Biochemist: The target is an IclR family transcriptional regulator from Alcaligenaceae: MLHHNGPIRALLIVEALANSSEPLSLNELIHTTGIPKSSLIRHLHSLSQAEFIIRLPEQLGYTIGTRSLRLSANALHSTRFSRSARAILKKLVAKINESCNLTILAEDSVRYLVRVESDAPWSLQLYVQPNTPVPLHCTASGKLFLAHLALIEQKAYLHRLELKAFTKNSITDVSVLKTELETSKRQGFGIDNEEFVTGMAAIAVPIYDPKDSSKVLATVACHAVTARTSLSKLLSYRPVMAQAATEIATLLQS

The starting nanobody, numbered sequentially rather than by an antibody scheme, is: QVQLQESGGGLVQPGGSLRLSCAASGRLDNVNSVSWFRQAPGKEREFVATAIVEIPMEFYADSVQGRFTVSRDNAKNTVYLQMNSLKPEDTAVYYCAIDRQLENGKAIVYWGQGTQVTVSS

A model of the two together, with the target as the first chain:
């Protein structure tokens, strides 16, 4: 059990509620957060009074409050990082005429943080709900994230991940995936060769931590319809994608 | 052994609508994605749309974005393509495709036989 001070405990409660599609009971919050019951009750009272969470009537539990929703909306719309990253991606998309994503690793999945669609008439269009978890083993970004994890952490992921066959090209054997991850790390980019969706390919380049180049904080990814853009053509975009990745990494420095 | 058969094609005027259906001959379980492709005479088969079953994500070629919608009815074991605001350049044979995970852990793509869509005045 990690010892957290009051501010961190309050944030853990808000995070638990934000990550749930359903209200959580007191018991569920004890289980999820590991906060002792008496302390948890005090935090819940304070957070409710400040409107970060809502206590539902009739012991129906707790859910995210309007103040937390407003904070999240403001963070999504107006963070200096997201606006600057979007501007960098817009320049990239203008050069290659393919839609691009900024992705992160969260909760055993790839998550899209920023997406810029191409205006080109043959570009790929993606409809996705916010915060949709995207698989790791069959996506260019996911394999790149896995490849750069510390070996102990990578082993833990490979042990627990379900390697579902999304297409006939999906890697479903752990030994084969380990080899693919080694290749991805060595070459410095990830490839999705119709492994997630038949008819689509993707590449991803890493955004390295400016303080530790062995860590990948995010990726810049590009998806294309293979009938219109070959994997070879996608791979030719790596230098400009890497330049965009470096520019985004600079935003992470103080 | 599963076989797919498309229906609902035909002749339609520009601006019209069609709804293509794709029925499977057997029960489809462990379906990962449902897709539509099309092929005009003398051209390569091209991607039209895909819906991923377990993940709320849909992909569309830009040429059909906003006009076509892919969907599935699990109860009827049927895949659909709703095509609105049809244009002459949409004229093609349309194929459904289903990516399915087999019990041996490998995936297979099932292809339909195709249905002709012709858009002309």
């Amino acid at each position: 059990m990690l010892h957290h001070n009051g501010p961190i405990r309050a944030l853990l409660i808000v995070e638990a509620l934000a990550n749930s599609s359903e209200p959580l009971s007191l018991n569920e919050l004890i289980h999820t957060t590991g906060i002792p019951k008496s302390s948890l009750i005090r935090h819940l009272h304070s957070l409710s009074q400040a409107e970060f969470i809502i206590r539902l009537p009739e012991q129906l539990g707790y859910t995210i409050g309007t103040r937390s929703l407003r904070l999240s909306a403001n963070a999504l719309h107006s963070t200096r990082f997201s606006r600057s990253a979007r501007a960098i991606l817009k320049k990239l998309v203008a050069k290659i005429n393919e839609s691009c994503n900024l992705t992160i690793l969260a909760e055993d999945s790839v998550r899209y943080l920023v997406r810029v669609e191409s205006d080109a008439p043959w570009s790929l269009q993606l409809y996705v709900q916010p915060n949709t978890p995207v698989p790791l083993h069959c996506t260019a970004s996911g394999k790149l994230f896995l490849a750069h994890l510390a070996l102990i952490e990578q082993k833990a992921y490979l042990h627990r991940l379900e390697l579902k066959a999304f297409t006939k090209n999906s890697i479903t054997d752990v030994s084969v995936l380990k080899t693919e991850l080694e290749t991805s790390k060595r070459q410095g980019f990830g490839i999705d060769n119709e492994e997630f969706v038949t008819g689509m390919a993707a590449i991803a380049v890493p955004i390295y931590d400016p303080k530790d180049s062995s860590k990948v904080l995010a990726t810049v990814a590009c998806h294309a319809v293979t009938a219109r853009t070959s994997l070879s053509k996608l791979l030719s975009y790596r230098p400009v994608m890497a330049q965009a990745a470096t520019e985004i990494a600079t935003l992470l420095q103080s | 052994q599963v076989q797919l058969q498309e229906s609902g094609g035909g002749l339609v005027q520009p601006g019209g609508s069609l709804r293509l259906s794709c029925a499977a001959s057997g029960r489809l379980d462990n379906v990962n994605s449902v897709s539509w492709f099309r092929q005009a005479p003398g051209k390569e088969r091209e991607f039209v749309a895909t819906a991923i079953v377990e993940i709320p994500m849909e992909f569309y070629a830009d040429s059909v974005q906003g006009r076509f919608t892919v969907s599935r009815d699990n109860a009827k074991n049927t895949v659909y393509l709703q095509m609105n605001s049809l244009k002459p350049e949409d004229t093609a044979v349309y194929y459904c495709a289903i990516d399915r995970q087999l019990e041996n852990g490998k995936a297979i793509v099932y292809w339909g036989q195709g249905t002709q869509v012709t858009v002309s005045s």

Where does it sit?

Structural biologist: Its CDR2 covers a hydrophobic patch including target L124, L126, F196 and V197, and binder E58 and Y60 pair with the target strand at Y127 and Q125. CDR1 and CDR3 meet the target's K164–T167 loop. All structures and binding changes here are computed, not measured.

Biochemist: Is a candidate with N32I, G105D and A107E harmful or helpful?

Structural biologist: Very harmful, by prediction, with no reliable pose. Binder N32 hydrogen-bonds to target K164 and the A165 backbone, which isoleucine's side chain cannot do. G105D and A107E add charges near that loop. Any of the three could be responsible.

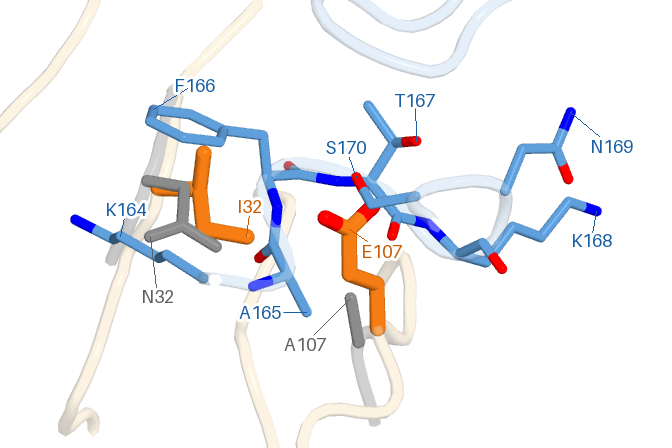
N32I and A107E overlaid on the earlier pose near target K164–T167, with old side chains gray, new ones orange and target residues blue. The close-ups each come from a single predicted structure, whose polar contacts are dashed; the text follows the consensus of the predictions, so the two can differ.

Biochemist: Can E58I be regarded as beneficial?

Structural biologist: No, it looks inconsequential in the model. This CDR2 position hydrogen-bonds to target Y127 backbone to backbone, and isoleucine keeps that bond.

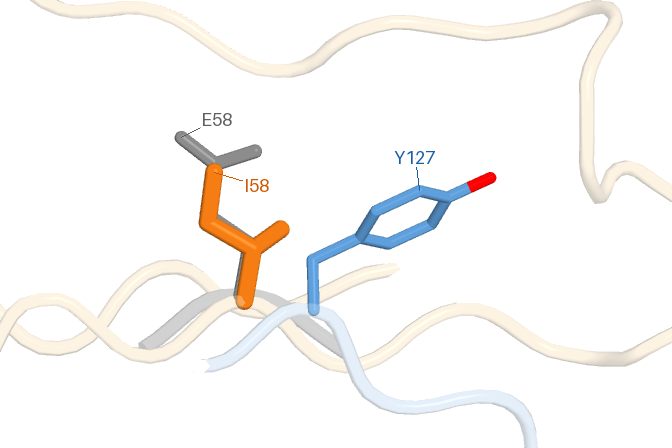
E58I beside target Y127.

Biochemist: Tighter or looser binding after I52F, E58T and Q101L?

Structural biologist: Predicted to be much looser, without a dependable pose. Binder I52 lies against target F196, where a ring might crowd it, and Q101 rests on target A165. Threonine 58 could still pair through its backbone, but the effects cannot be separated.

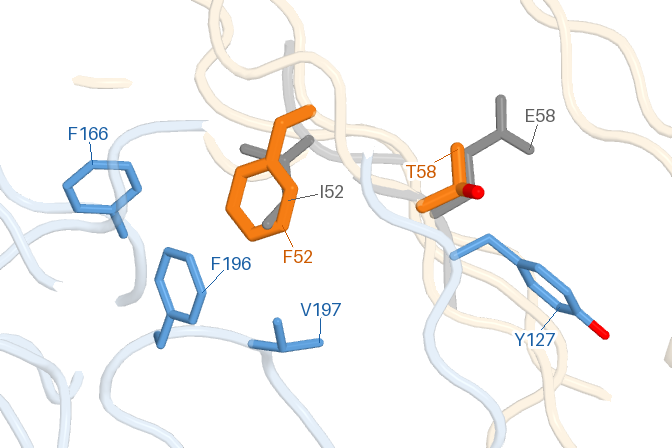
I52F and E58T near target Y127, F166, F196 and V197.

Biochemist: My budget only covers improvements. Does V109L qualify?

Structural biologist: It qualifies; predicted binding goes up. In CDR3, valine only grazes target T198, whereas the longer leucine settles against it. That probably outweighs the packing lost by binder N32 and Q101. This becomes the incumbent.

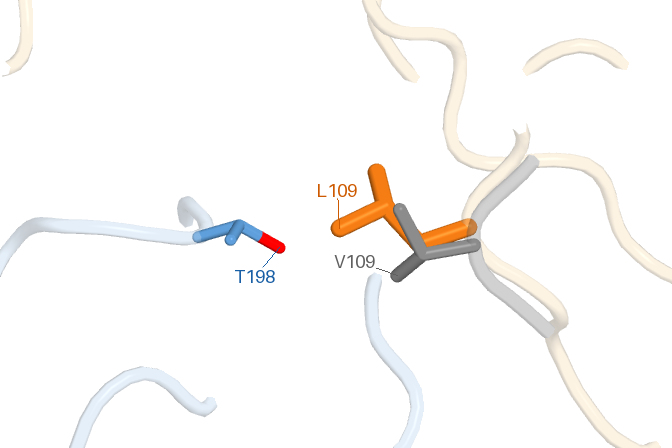
V109L beside target T198.

Biochemist: Is a candidate with T50W, E54Y and F59S stronger or weaker than the incumbent?

Structural biologist: Far weaker, computationally, and its placement is uncertain. These CDR2 edits put a bulky ring where T50 meets target V197, remove the charge that pairs with target K164, and take F59's ring off the hydrophobic patch. Each is a plausible cause.

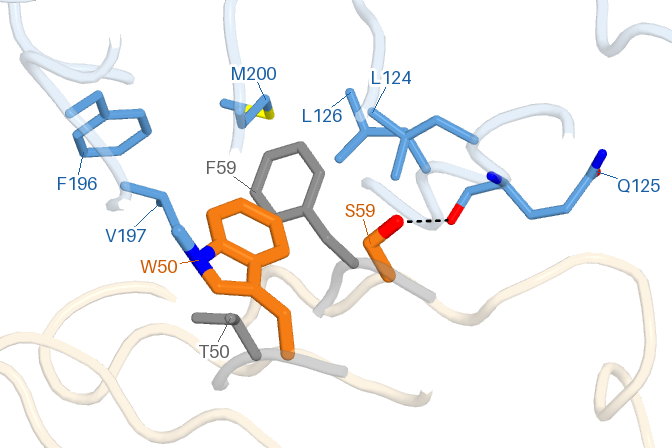
F59S and T50W near target L124, L126, F196, V197 and M200.

Biochemist: Are N32F, I55M and Q101Y together harmful or helpful?

Structural biologist: Harmful, the prediction suggests. F32 still touches target F166 but loses the hydrogen bonds to K164 and A165. M55 keeps target P135 and F196 but loses F166, while Y101 only brushes A165. Binder I52 also comes off target F196 and V197, so the losses are spread out.

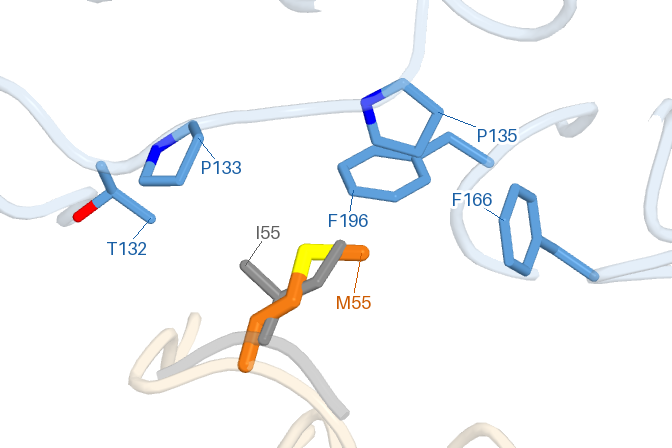
I55M near target P135, F166 and F196.

Biochemist: Can F59V be regarded as beneficial?

Structural biologist: No, it is predicted to be detrimental. Phenylalanine spans target L124, L126, F196, V197 and M200; valine reaches only the leucines. Binder M57 loses target V134 too. Being hydrophobic is apparently insufficient here without the size to cover the patch.

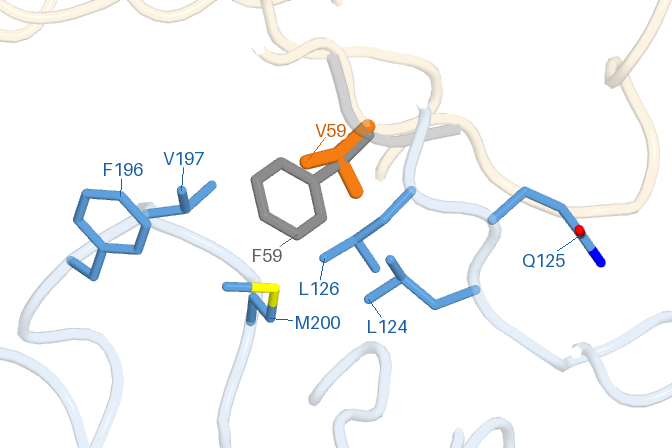
F59V among target L124, L126, F196, V197 and M200.

Biochemist: Tighter or looser after E58L?

Structural biologist: Neither, really, as modelled. The backbone bond to target Y127 survives, as with isoleucine, suggesting that this side chain contributes little.

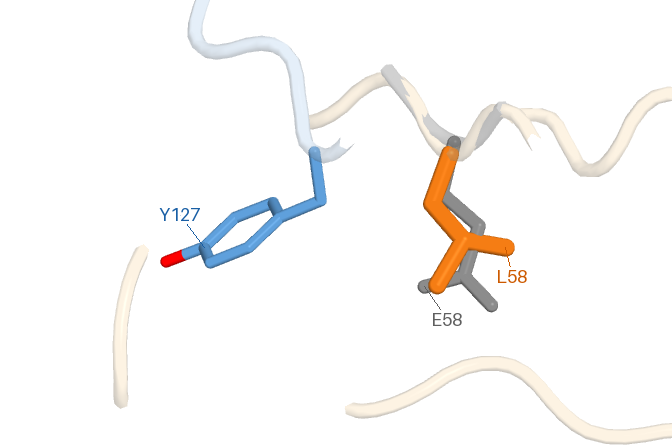
E58L beside target Y127.

Biochemist: Does D99N earn a place in my budget?

Structural biologist: It does; computed binding rises substantially. This CDR3 residue keeps its packing against target T167 and its hydrogen bond to T198, and now reaches F166. Binder I52 also gains F166, and N32 and Q101 regain their packing, though a few contacts elsewhere go. I infer that a neutral amide sits beside the aromatic ring more comfortably than a charged carboxylate. The new incumbent carries V109L and D99N.

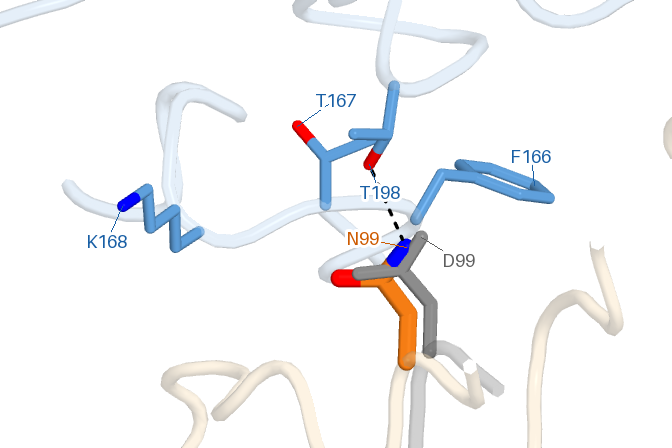
D99N near target F166, T167 and T198.

Biochemist: Is the N32T candidate stronger or weaker?

Structural biologist: Predicted to be about on par with the incumbent. Threonine retains the packing on target K164 and F166, and hydrogen-bonds to the backbone of F166 instead of A165. One small polar residue seems to stand in for another.

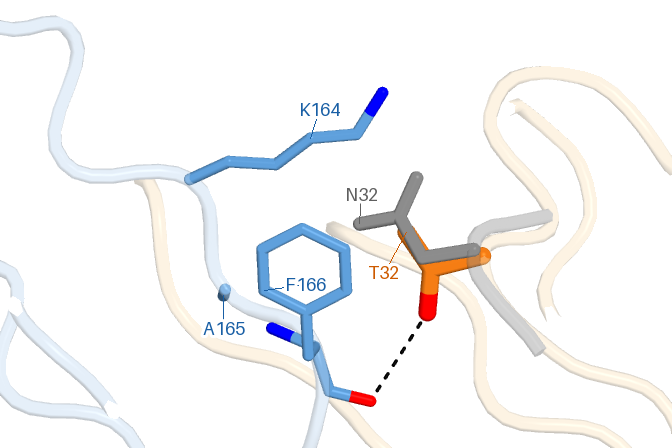
N32T beside target K164, A165 and F166.

Biochemist: S33F, F59Y and G105R: harmful or helpful?

Structural biologist: Severely harmful in the prediction, which finds no convincing pose. Binder S33 only skims target F166, and G105 skims A165 and T172, but they may lack room for large replacements. Tyrosine 59 also brings a hydroxyl to the hydrophobic patch. None can be singled out.

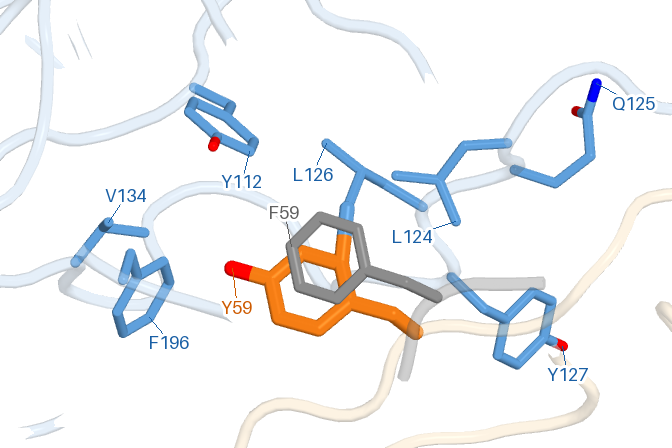
F59Y near target L124, L126 and F196.

Biochemist: Can G105N be regarded as beneficial?

Structural biologist: No, its predicted effect is negligible. Asparagine makes fuller contact with target T172 than glycine does, but binder I52 loses target F166, perhaps cancelling the gain.

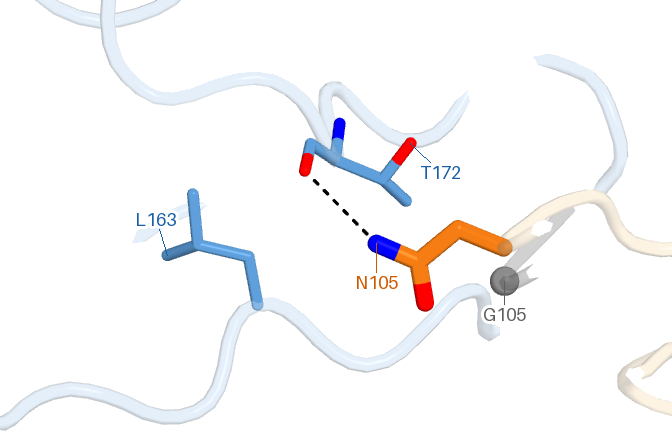
G105N near target L163 and T172.

Biochemist: Tighter or looser with F59I, N99G and A107I?

Structural biologist: Much looser is the expectation, with no trustworthy pose. Isoleucine 59 may underfill the patch, as valine seems to. Glycine removes the side chain that meets target F166, T167 and T198, and isoleucine 107 adds bulk against target A165 and T167. Their shares are unknown.

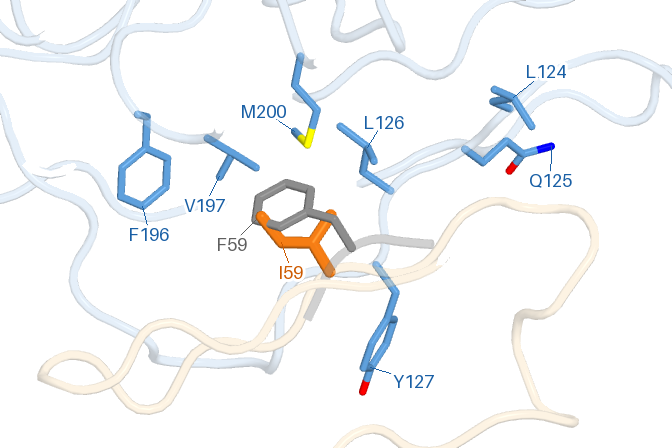
F59I among target L124, L126, F196, V197 and M200.

Biochemist: Do N32T, R100E and G105N together qualify for the budget?

Structural biologist: They do; modelled binding improves, and all three are kept. T32 again bonds to the target's F166 backbone, and N105 now hydrogen-bonds with target T172. Binder Q65 and Q101 gain hydrogen bonds to target Y127 and the A165 backbone. N32T and G105N are each neutral alone, so R100E or the combination may matter. Position 100 has no lasting target contact before or after, so contacts don't explain its role.

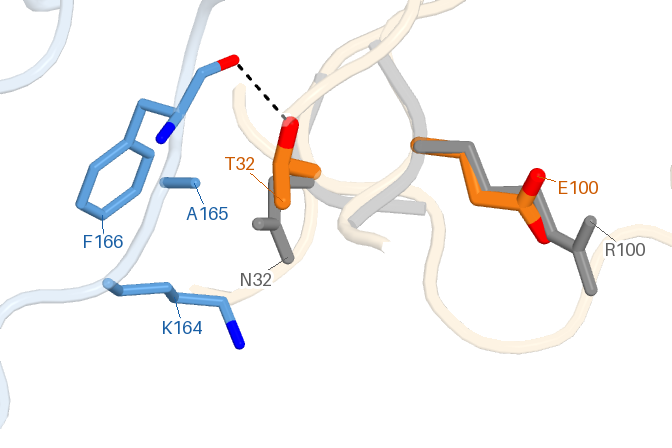
N32T and R100E, with target K164, A165 and F166.

Biochemist: Which design is best overall?

Structural biologist: That one, carrying N32T, D99N, R100E, G105N and V109L. It has a confidently modelled interface and is predicted to bind far better than the start. Its sequence is: QVQLQESGGGLVQPGGSLRLSCAASGRLDNVTSVSWFRQAPGKEREFVATAIVEIPMEFYADSVQGRFTVSRDNAKNTVYLQMNSLKPEDTAVYYCAINEQLENNKAILYWGQGTQVTVSS

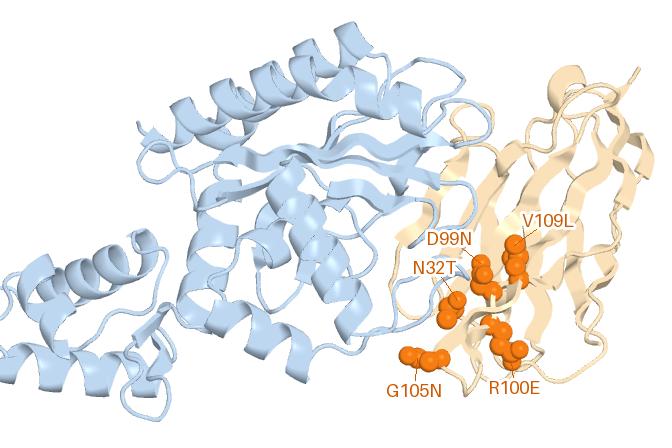
The final complex, with the target pale blue, the binder pale orange and changed side chains as orange spheres.

Biochemist: So what does this target want from a binder?

Structural biologist: The predictions favor hydrophobic coverage from binder I52, I55, M57 and especially F59, whose ring spans the patch around target L126 and F196. Binder 58 and 60 supply backbone pairing, with 58 tolerating glutamate, isoleucine or leucine. Binder E46 and E54 keep salt bridges to target R228 and K164, though neither is tested alone.

Along the target's K164–T167 loop, the models prefer neutral hydrogen-bonding side chains: asparagine or threonine at binder 32, and asparagine over aspartate at 99. Leucine suits 109, beside target T198. They argue against shrinking F59 and, less certainly because those edits come in groups, against hydrophobic residues at 32 or extra bulk at 50, 52 and 107.